Editing a nanobody against a DUF3168 domain-containing protein

The target was a DUF3168 domain-containing protein from Pannonibacter phragmitetus, with this sequence: MAYRGRGEELPGAGGGGPGRAAALDPVPVRGGRGMTGEMALRDALIARLSTDADLTLILGAGHVHDGAPRSAAHPYLTLESITSRPLAGEPDEGMEHQVVLALYSRADSRDEAVKGVMAAAAALYGSSLSLNGWHLADLRAVETSSERLRDGRSWRAALRLRAVAGPED

The starting nanobody, numbered sequentially along its chain rather than by an antibody scheme, was: QVQLVESGGGLVRTGGSLRLSCAASGSTSSILATKWYRQAPGLQREWIATIYSEAGPSYASSVEGRFTGSRENEETVYLYLNNLEPEDTAVYYCEVQFLGDSPPYWGQGTQVTVSS

Predicted structure:
Amino acid sequence: MAYRGRGEELPGAGGGGPGRAAALDPVPVRGGRGMTGEMALRDALIARLSTDADLTLILGAGHVHDGAPRSAAHPYLTLESITSRPLAGEPDEGMEHQVVLALYSRADSRDEAVKGVMAAAAALYGSSLSLNGWHLADLRAVETSSERLRDGRSWRAALRLRAVAGPED
Amino acid sequence: QVQLVESGGGLVRTGGSLRLSCAASGSTSSILATKWYRQAPGLQREWIATIYSEAGPSYASSVEGRFTGSRENEETVYLYLNNLEPEDTAVYYCEVQFLGDSPPYWGQGTQVTVSS
């Protein structure tokens, strides 16, 4: 089961099947909608997280970034990475995306950072994300973690998401 | 499969209190959060509270200070509704979200009616 949403479900994403050729080529995607859907996913995630009431209460307005500016005010949430791969080795069958969101906090304990990534996960569950040129078949929070950073003052919490998307039409 | 049971609604006078309950069972995945929403007739559903498995709860400004959520155990969350006002009249829904599992689960809702 690769996708569950409000009243719609699509077949699950294929597992890590074999690639195409012995030398792995860059993954081609259909033109006109982005190579892999990565940018469409980035845009949808940032838009949804930036407007969530609970997450905004935790972070303050304007604290969700694709890349945090050097002077970003804490706490903030950033989209740290997206790794995209074709399903079953074939790009026109869909794409799998692994996303890491990270929240940085200067609170006295991990509590603010942990609450923030939990709020981010909760914001994304059941949401109708619109990916330009792609349909989102599945989006799940699959792992969380938290750690104190080496500066001894900051906490980082991470949220790993798995998304499966197919080209529209 | 996951079973979700909501209860605790009823008719109460202004200034009264109720305790709503949301019990979820049947999943091997950890619960991430239980969200409470309400919907009055003719209005859109309003988020009112989130009770996290590993963090303190959050409340919408419309209910902060009057409503309190708590997690009783891994399966059960309570929402205490205090100092109820007629505008709190609505069907209250819980939504349970599991880490790494299928989309959120909803109950049928429990009616809260506050009379003057």

All structures and binding outcomes described here were predicted by computer, not measured.

The first variant applied L32V/E54Y to the starting design, which served as the initial template. The binder's L32, in CDR1, rested against the target's helical residues M118 and A121, and its E54, in CDR2, also touched M118. Predicted binding was much weaker, and the template stayed as it was. The variant could not be placed reliably on the target. A shorter side chain at 32 may have left a gap, or a ring at 54 may have crowded the helix, but the two effects could not be separated.

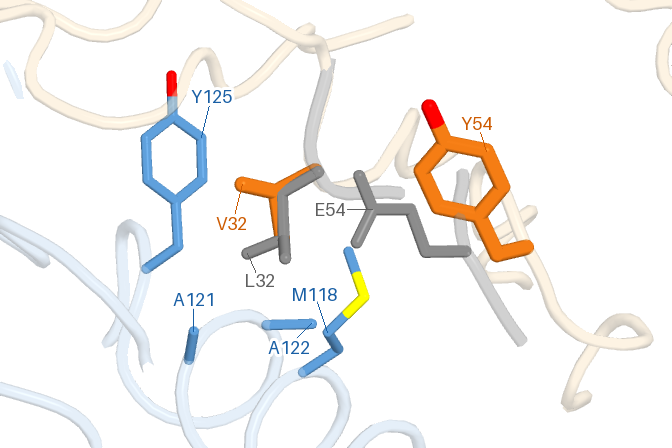
L32V/E54Y near target M118, A121, A122 and Y125, with old side chains in gray, new ones in orange and target residues in blue. In every panel, a dashed line is a polar contact in that particular model; a bond that most other predictions lack is treated as absent in the text.

L32I/F98L paired a different edit to the leucine lying on target M118 and A121 with one in CDR3, where F98 only grazed target Y125. This variant was inferior by the score. I32 kept M118 but lost A121, and L98 remained marginal. Elsewhere, binder L99 met target V142 and binder D101 formed a salt bridge with target R140, without making up the difference. Isoleucine, like valine, branches close to the backbone and may fit this helix less well than leucine, although neither was tried alone.

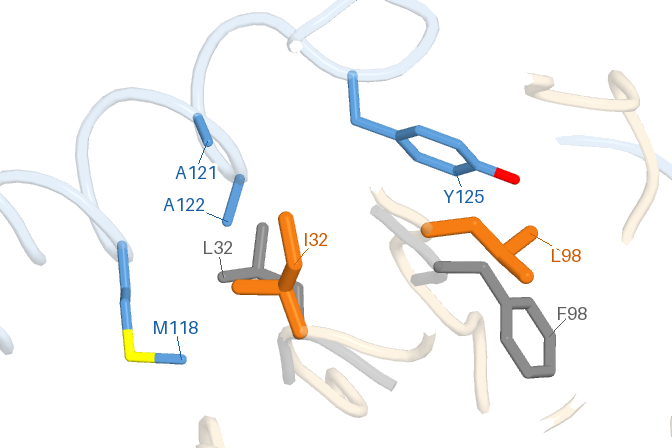
L32I/F98L with target M118, A121, A122 and Y125.

S58V replaced a CDR2 serine that hydrogen-bonded to both D54 and K115 of the target. Predicted binding weakened sharply, and no dependable pose emerged. Valine has no hydroxyl, so the edit probably deprived two charged residues of a polar partner while pushing a nonpolar group between them.

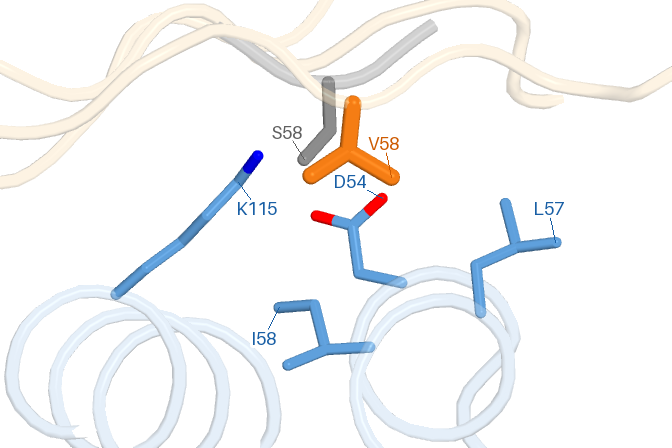
S58V with target D54, L57, I58 and K115.

In CDR3, P104A exchanged a proline that lay against target Y125 and G126. The variant was superior by the score and became the template. A104 made only slight contact with G126, so the contacts did not explain the gain. One possibility is that removing the proline ring let the loop settle into a more favorable shape.

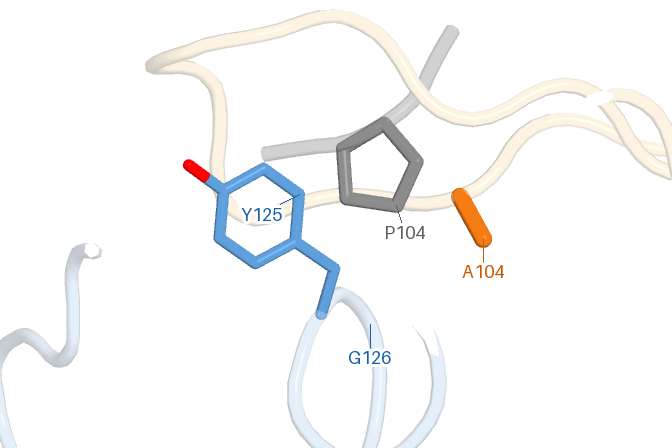
P104A beside target Y125 and G126.

Q97F altered a CDR3 glutamine that packed against target A122 and Y125 and hydrogen-bonded to the backbone of both. Predicted binding was weaker, and the edit was not kept. F97 still touched both residues, but the binder shifted and its S102 lost a hydrogen bond to target D138. A phenyl ring cannot replace the hydrogen bonds of an amide, and in this template its packing apparently did not compensate.

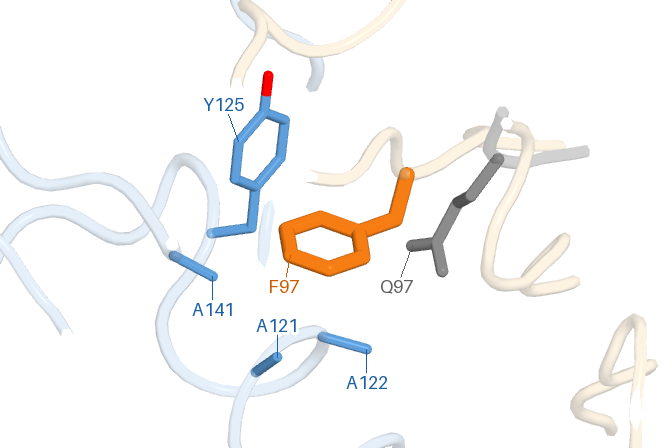
Q97F among target A121, A122, Y125 and A141.

A55G removed the methyl group with which this CDR2 position leaned on target K115. The result was far inferior by the score. G55 merely brushed target D111, V114 and K115. Binder P103 and A104 gained contacts with target Y125, but three others disappeared: binder G56 with target K115, binder K35 with target A122, and binder W47 with target A53. Alanine probably both supplied a small contact and restrained a loop that glycine left too flexible.

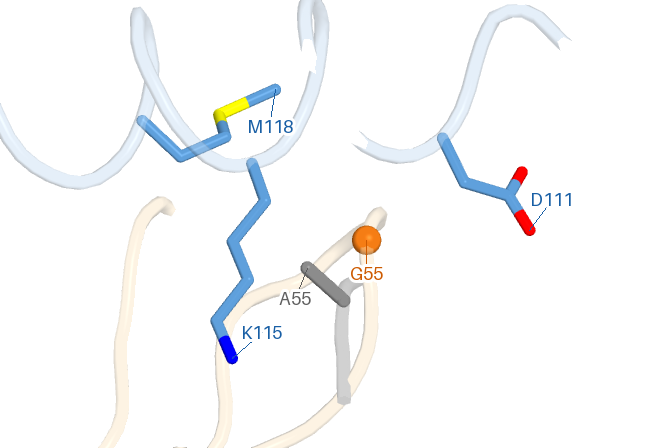
A55G near target D111, K115 and M118.

K35Y changed a CDR1 lysine that packed against target A122 and hydrogen-bonded to its backbone, while sitting near the like charge of target R48. Predicted binding proved much weaker. Y35 found no stable partner and the pose moved, bringing binder A55 and G56 toward target D111, while binder L32 left target A121 and binder W47 left target A53 and D54. Any relief from charge repulsion seems to have been outweighed by the lost hydrogen bond or by the difficulty of fitting a rigid ring there.

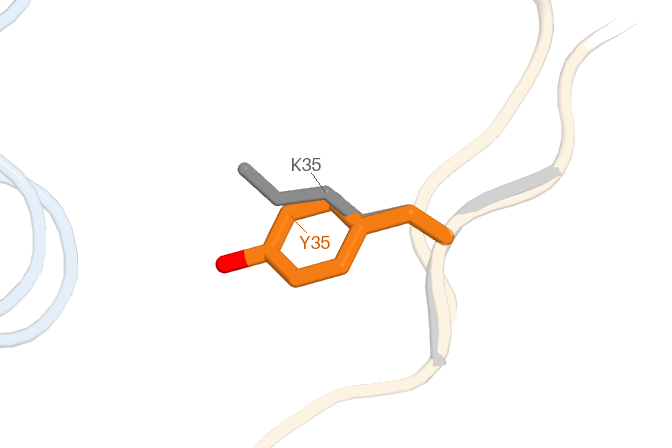
K35Y with the template laid onto the variant's pose, where no target residue is near enough to be drawn.

A55G/F98Y again removed the methyl group resting on target K115, and added a hydroxyl to the CDR3 ring that skimmed target Y125. By the score, the pair was far inferior to the template. Binder Y98 and P103 gained backbone hydrogen bonds to Y125, and binder L99 reached target V142. However, binder G56 again lost its bond to K115, W47 again came off target A53, and binder E54 left target M118. The resemblance to A55G alone suggested that the glycine was responsible and that F98Y could not rescue it.

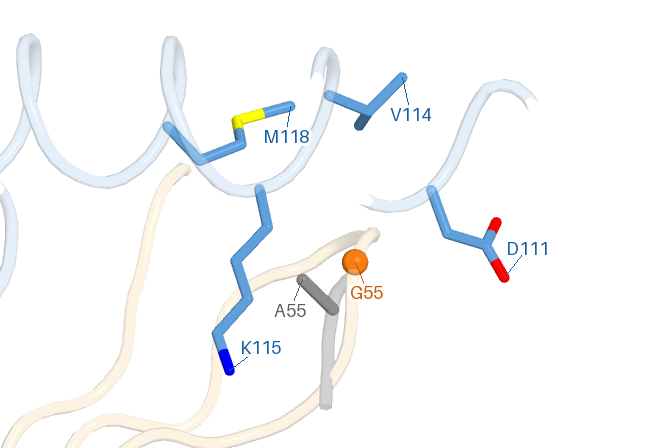
The A55G edit of A55G/F98Y, with target D111, V114, K115 and M118.

L99W enlarged a CDR3 residue that, in the current template, made only glancing contact with target Y125. Predicted binding was stronger, so the template now carried L99W/P104A. W99 packed against A141 and T144 on the target's strands. The broad indole ring probably covered a surface beside the helix that leucine was too small to fill.

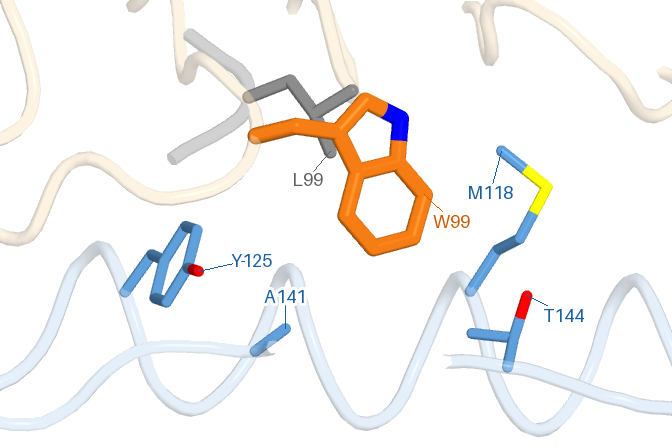
L99W with target M118, Y125, A141 and T144.

G56V/Y59G made two edits in CDR2, where the backbone of G56 hydrogen-bonded to target K115 and Y59 lay at the edge of contact with target L57. This combination had much weaker predicted binding and was discarded. V56 only just reached target D111, G59 had no lasting contact, and the pose shifted so that binder K35 lost its hold on target A122. Valine may have been unable to adopt the backbone shape that glycine allowed, though losing the tyrosine could also have unsettled the loop.

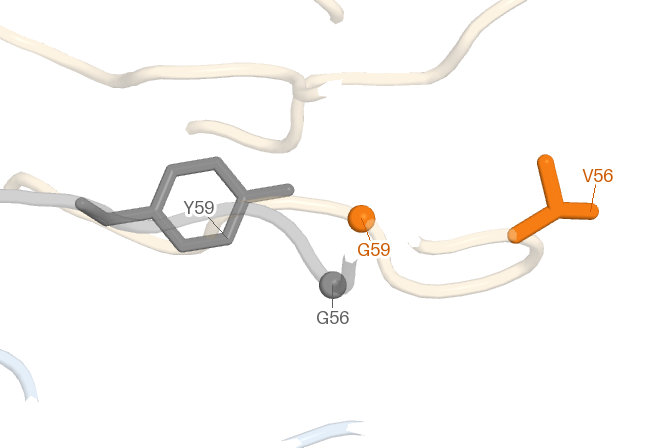
G56V/Y59G with the template laid onto the variant's pose, where no target residue lies within drawing range.

A55L put a larger nonpolar side chain in place of the alanine touching target K115. It was inferior by the score, though the loss was smaller than glycine had caused in the earlier template. L55 contacted target V114, K115 and M118, while neighboring binder E54 lost M118. More contact at one position thus did not make a better interface. Alanine appeared to be large enough to steady the loop yet small enough not to displace a neighbor.

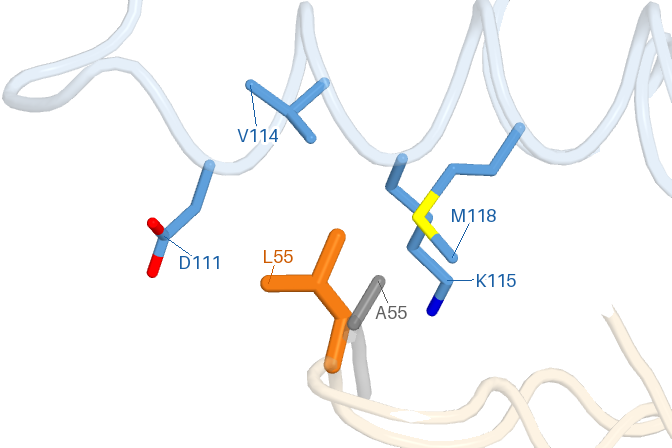
A55L against target D111, V114, K115 and M118.

Q97F/S102Y introduced two rings into CDR3. Binder Q97 packed against target A122 and Y125 and hydrogen-bonded to the A122 backbone, while binder S102 hydrogen-bonded to target D138 and the backbone of L139. Predicted binding became stronger, and both edits joined the template. F97 covered A122, Y125 and G126, and Y102 lay against Y125, D138 and L139. Binder W99 and A104 gained backbone hydrogen bonds to Y125. Binder L32 lost contact with Y125, and binder K35 traded A122 for a salt bridge with target D52. Q97F had been unfavorable alone in an earlier template, so its effect may have depended on its neighbors, or the tyrosine may have outweighed its cost.

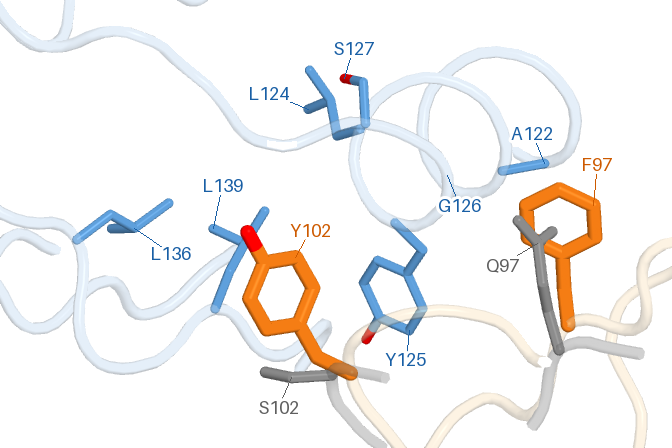
Q97F/S102Y with target A122, L124, Y125, G126, S127, L136 and L139.

T50Y/G56W placed aromatic residues in CDR2, where T50 hydrogen-bonded to target D54 and the G56 backbone bonded to target K115. The variant was far inferior by the score and yielded no trustworthy pose. Either ring could have overfilled this closely fitted polar region. Both variants that replaced G56 fared poorly, consistent with a need for glycine, but each included a second edit.

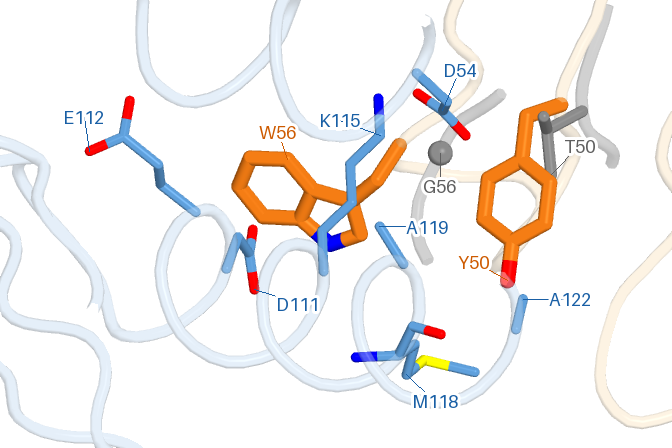
T50Y/G56W laid onto the template's pose, with target residues including D54, D111, K115 and M118.

Y102S restored the original serine while keeping F97, removing the ring that lay on target Y125, D138 and L139. Predicted binding was weaker, so the tyrosine stayed. S102 hardly reached Y125 and L139, and the backbone hydrogen bonds from binder W99 and A104 to Y125 vanished. This isolated a benefit of Y102 in the presence of F97, probably from both its own packing and its support of the surrounding loop.

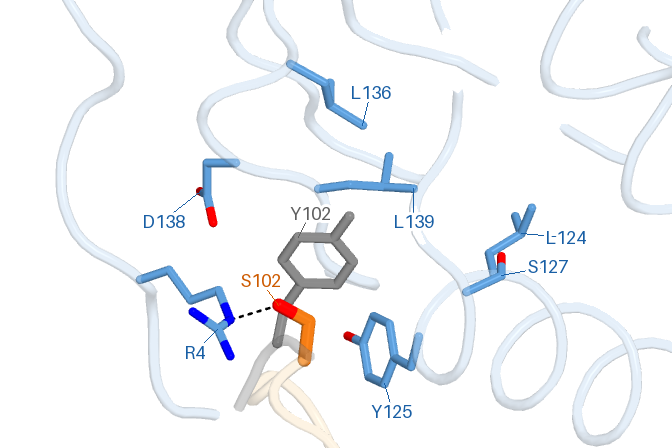
Y102S with target residues including L124, Y125, D138 and L139.

W99V shrank the residue that by then spanned target M118, A121, A141 and T144 and made a backbone hydrogen bond to Y125. The loss was large, with predicted binding much weaker than the template's. V99 held no consistent contact, binder L32 lost target A121, and binder A104 lost its bond to Y125. Together with the earlier gain over leucine, this suggested that position 99 needed a large side chain to bridge the target's helix and strands.

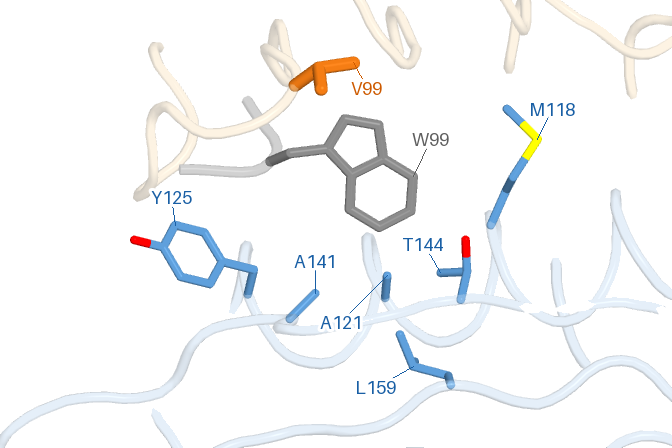
W99V with target M118, A121, Y125, A141, T144 and L159.

The best design overall carried Q97F/L99W/S102Y/P104A, all in CDR3. Its interface was modelled with confidence, and its predicted binding was much stronger than that of the starting nanobody. Its sequence was: QVQLVESGGGLVRTGGSLRLSCAASGSTSSILATKWYRQAPGLQREWIATIYSEAGPSYASSVEGRFTGSRENEETVYLYLNNLEPEDTAVYYCEVFFWGDYPAYWGQGTQVTVSS

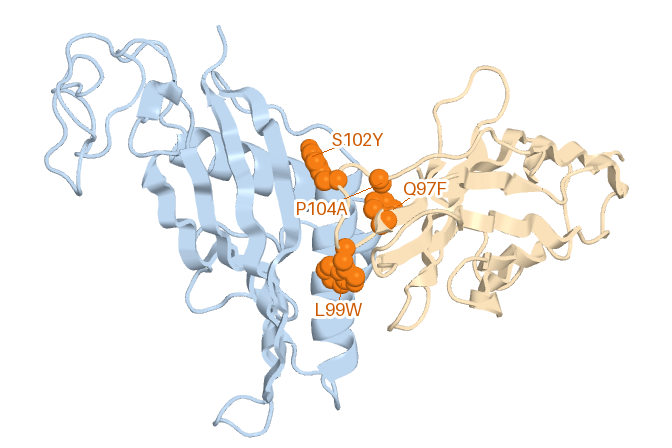
The whole final complex, with the target in pale blue, the binder in pale orange and the side chains that differ from the start as orange spheres.

The predictions favored small, precisely placed residues against the target's charged D54 and K115. Binder T50, Y52 and S58 supplied hydroxyl groups for hydrogen bonds, the backbone at G56 and P57 engaged K115, and alanine suited position 55 better than glycine or leucine. Nearby, framework W47 covered target A53, D54 and L57. In CDR1, the predictions supported keeping leucine at 32, against target M118, A121 and A122, and lysine at 35, which ended up paired with target D52.

Against the surface running from target M118 and Y125 to L139, A141 and T144, the predictions favored large aromatic residues in CDR3: tryptophan at 99 and tyrosine at 102, with alanine rather than proline at 104. Phenylalanine at 97 belonged to the best design but was never shown to help by itself. The changes the predictions argued against were added bulk or flexibility in CDR2, loss of the hydroxyl at 58, a ring at 35, and smaller side chains at 99 or 102.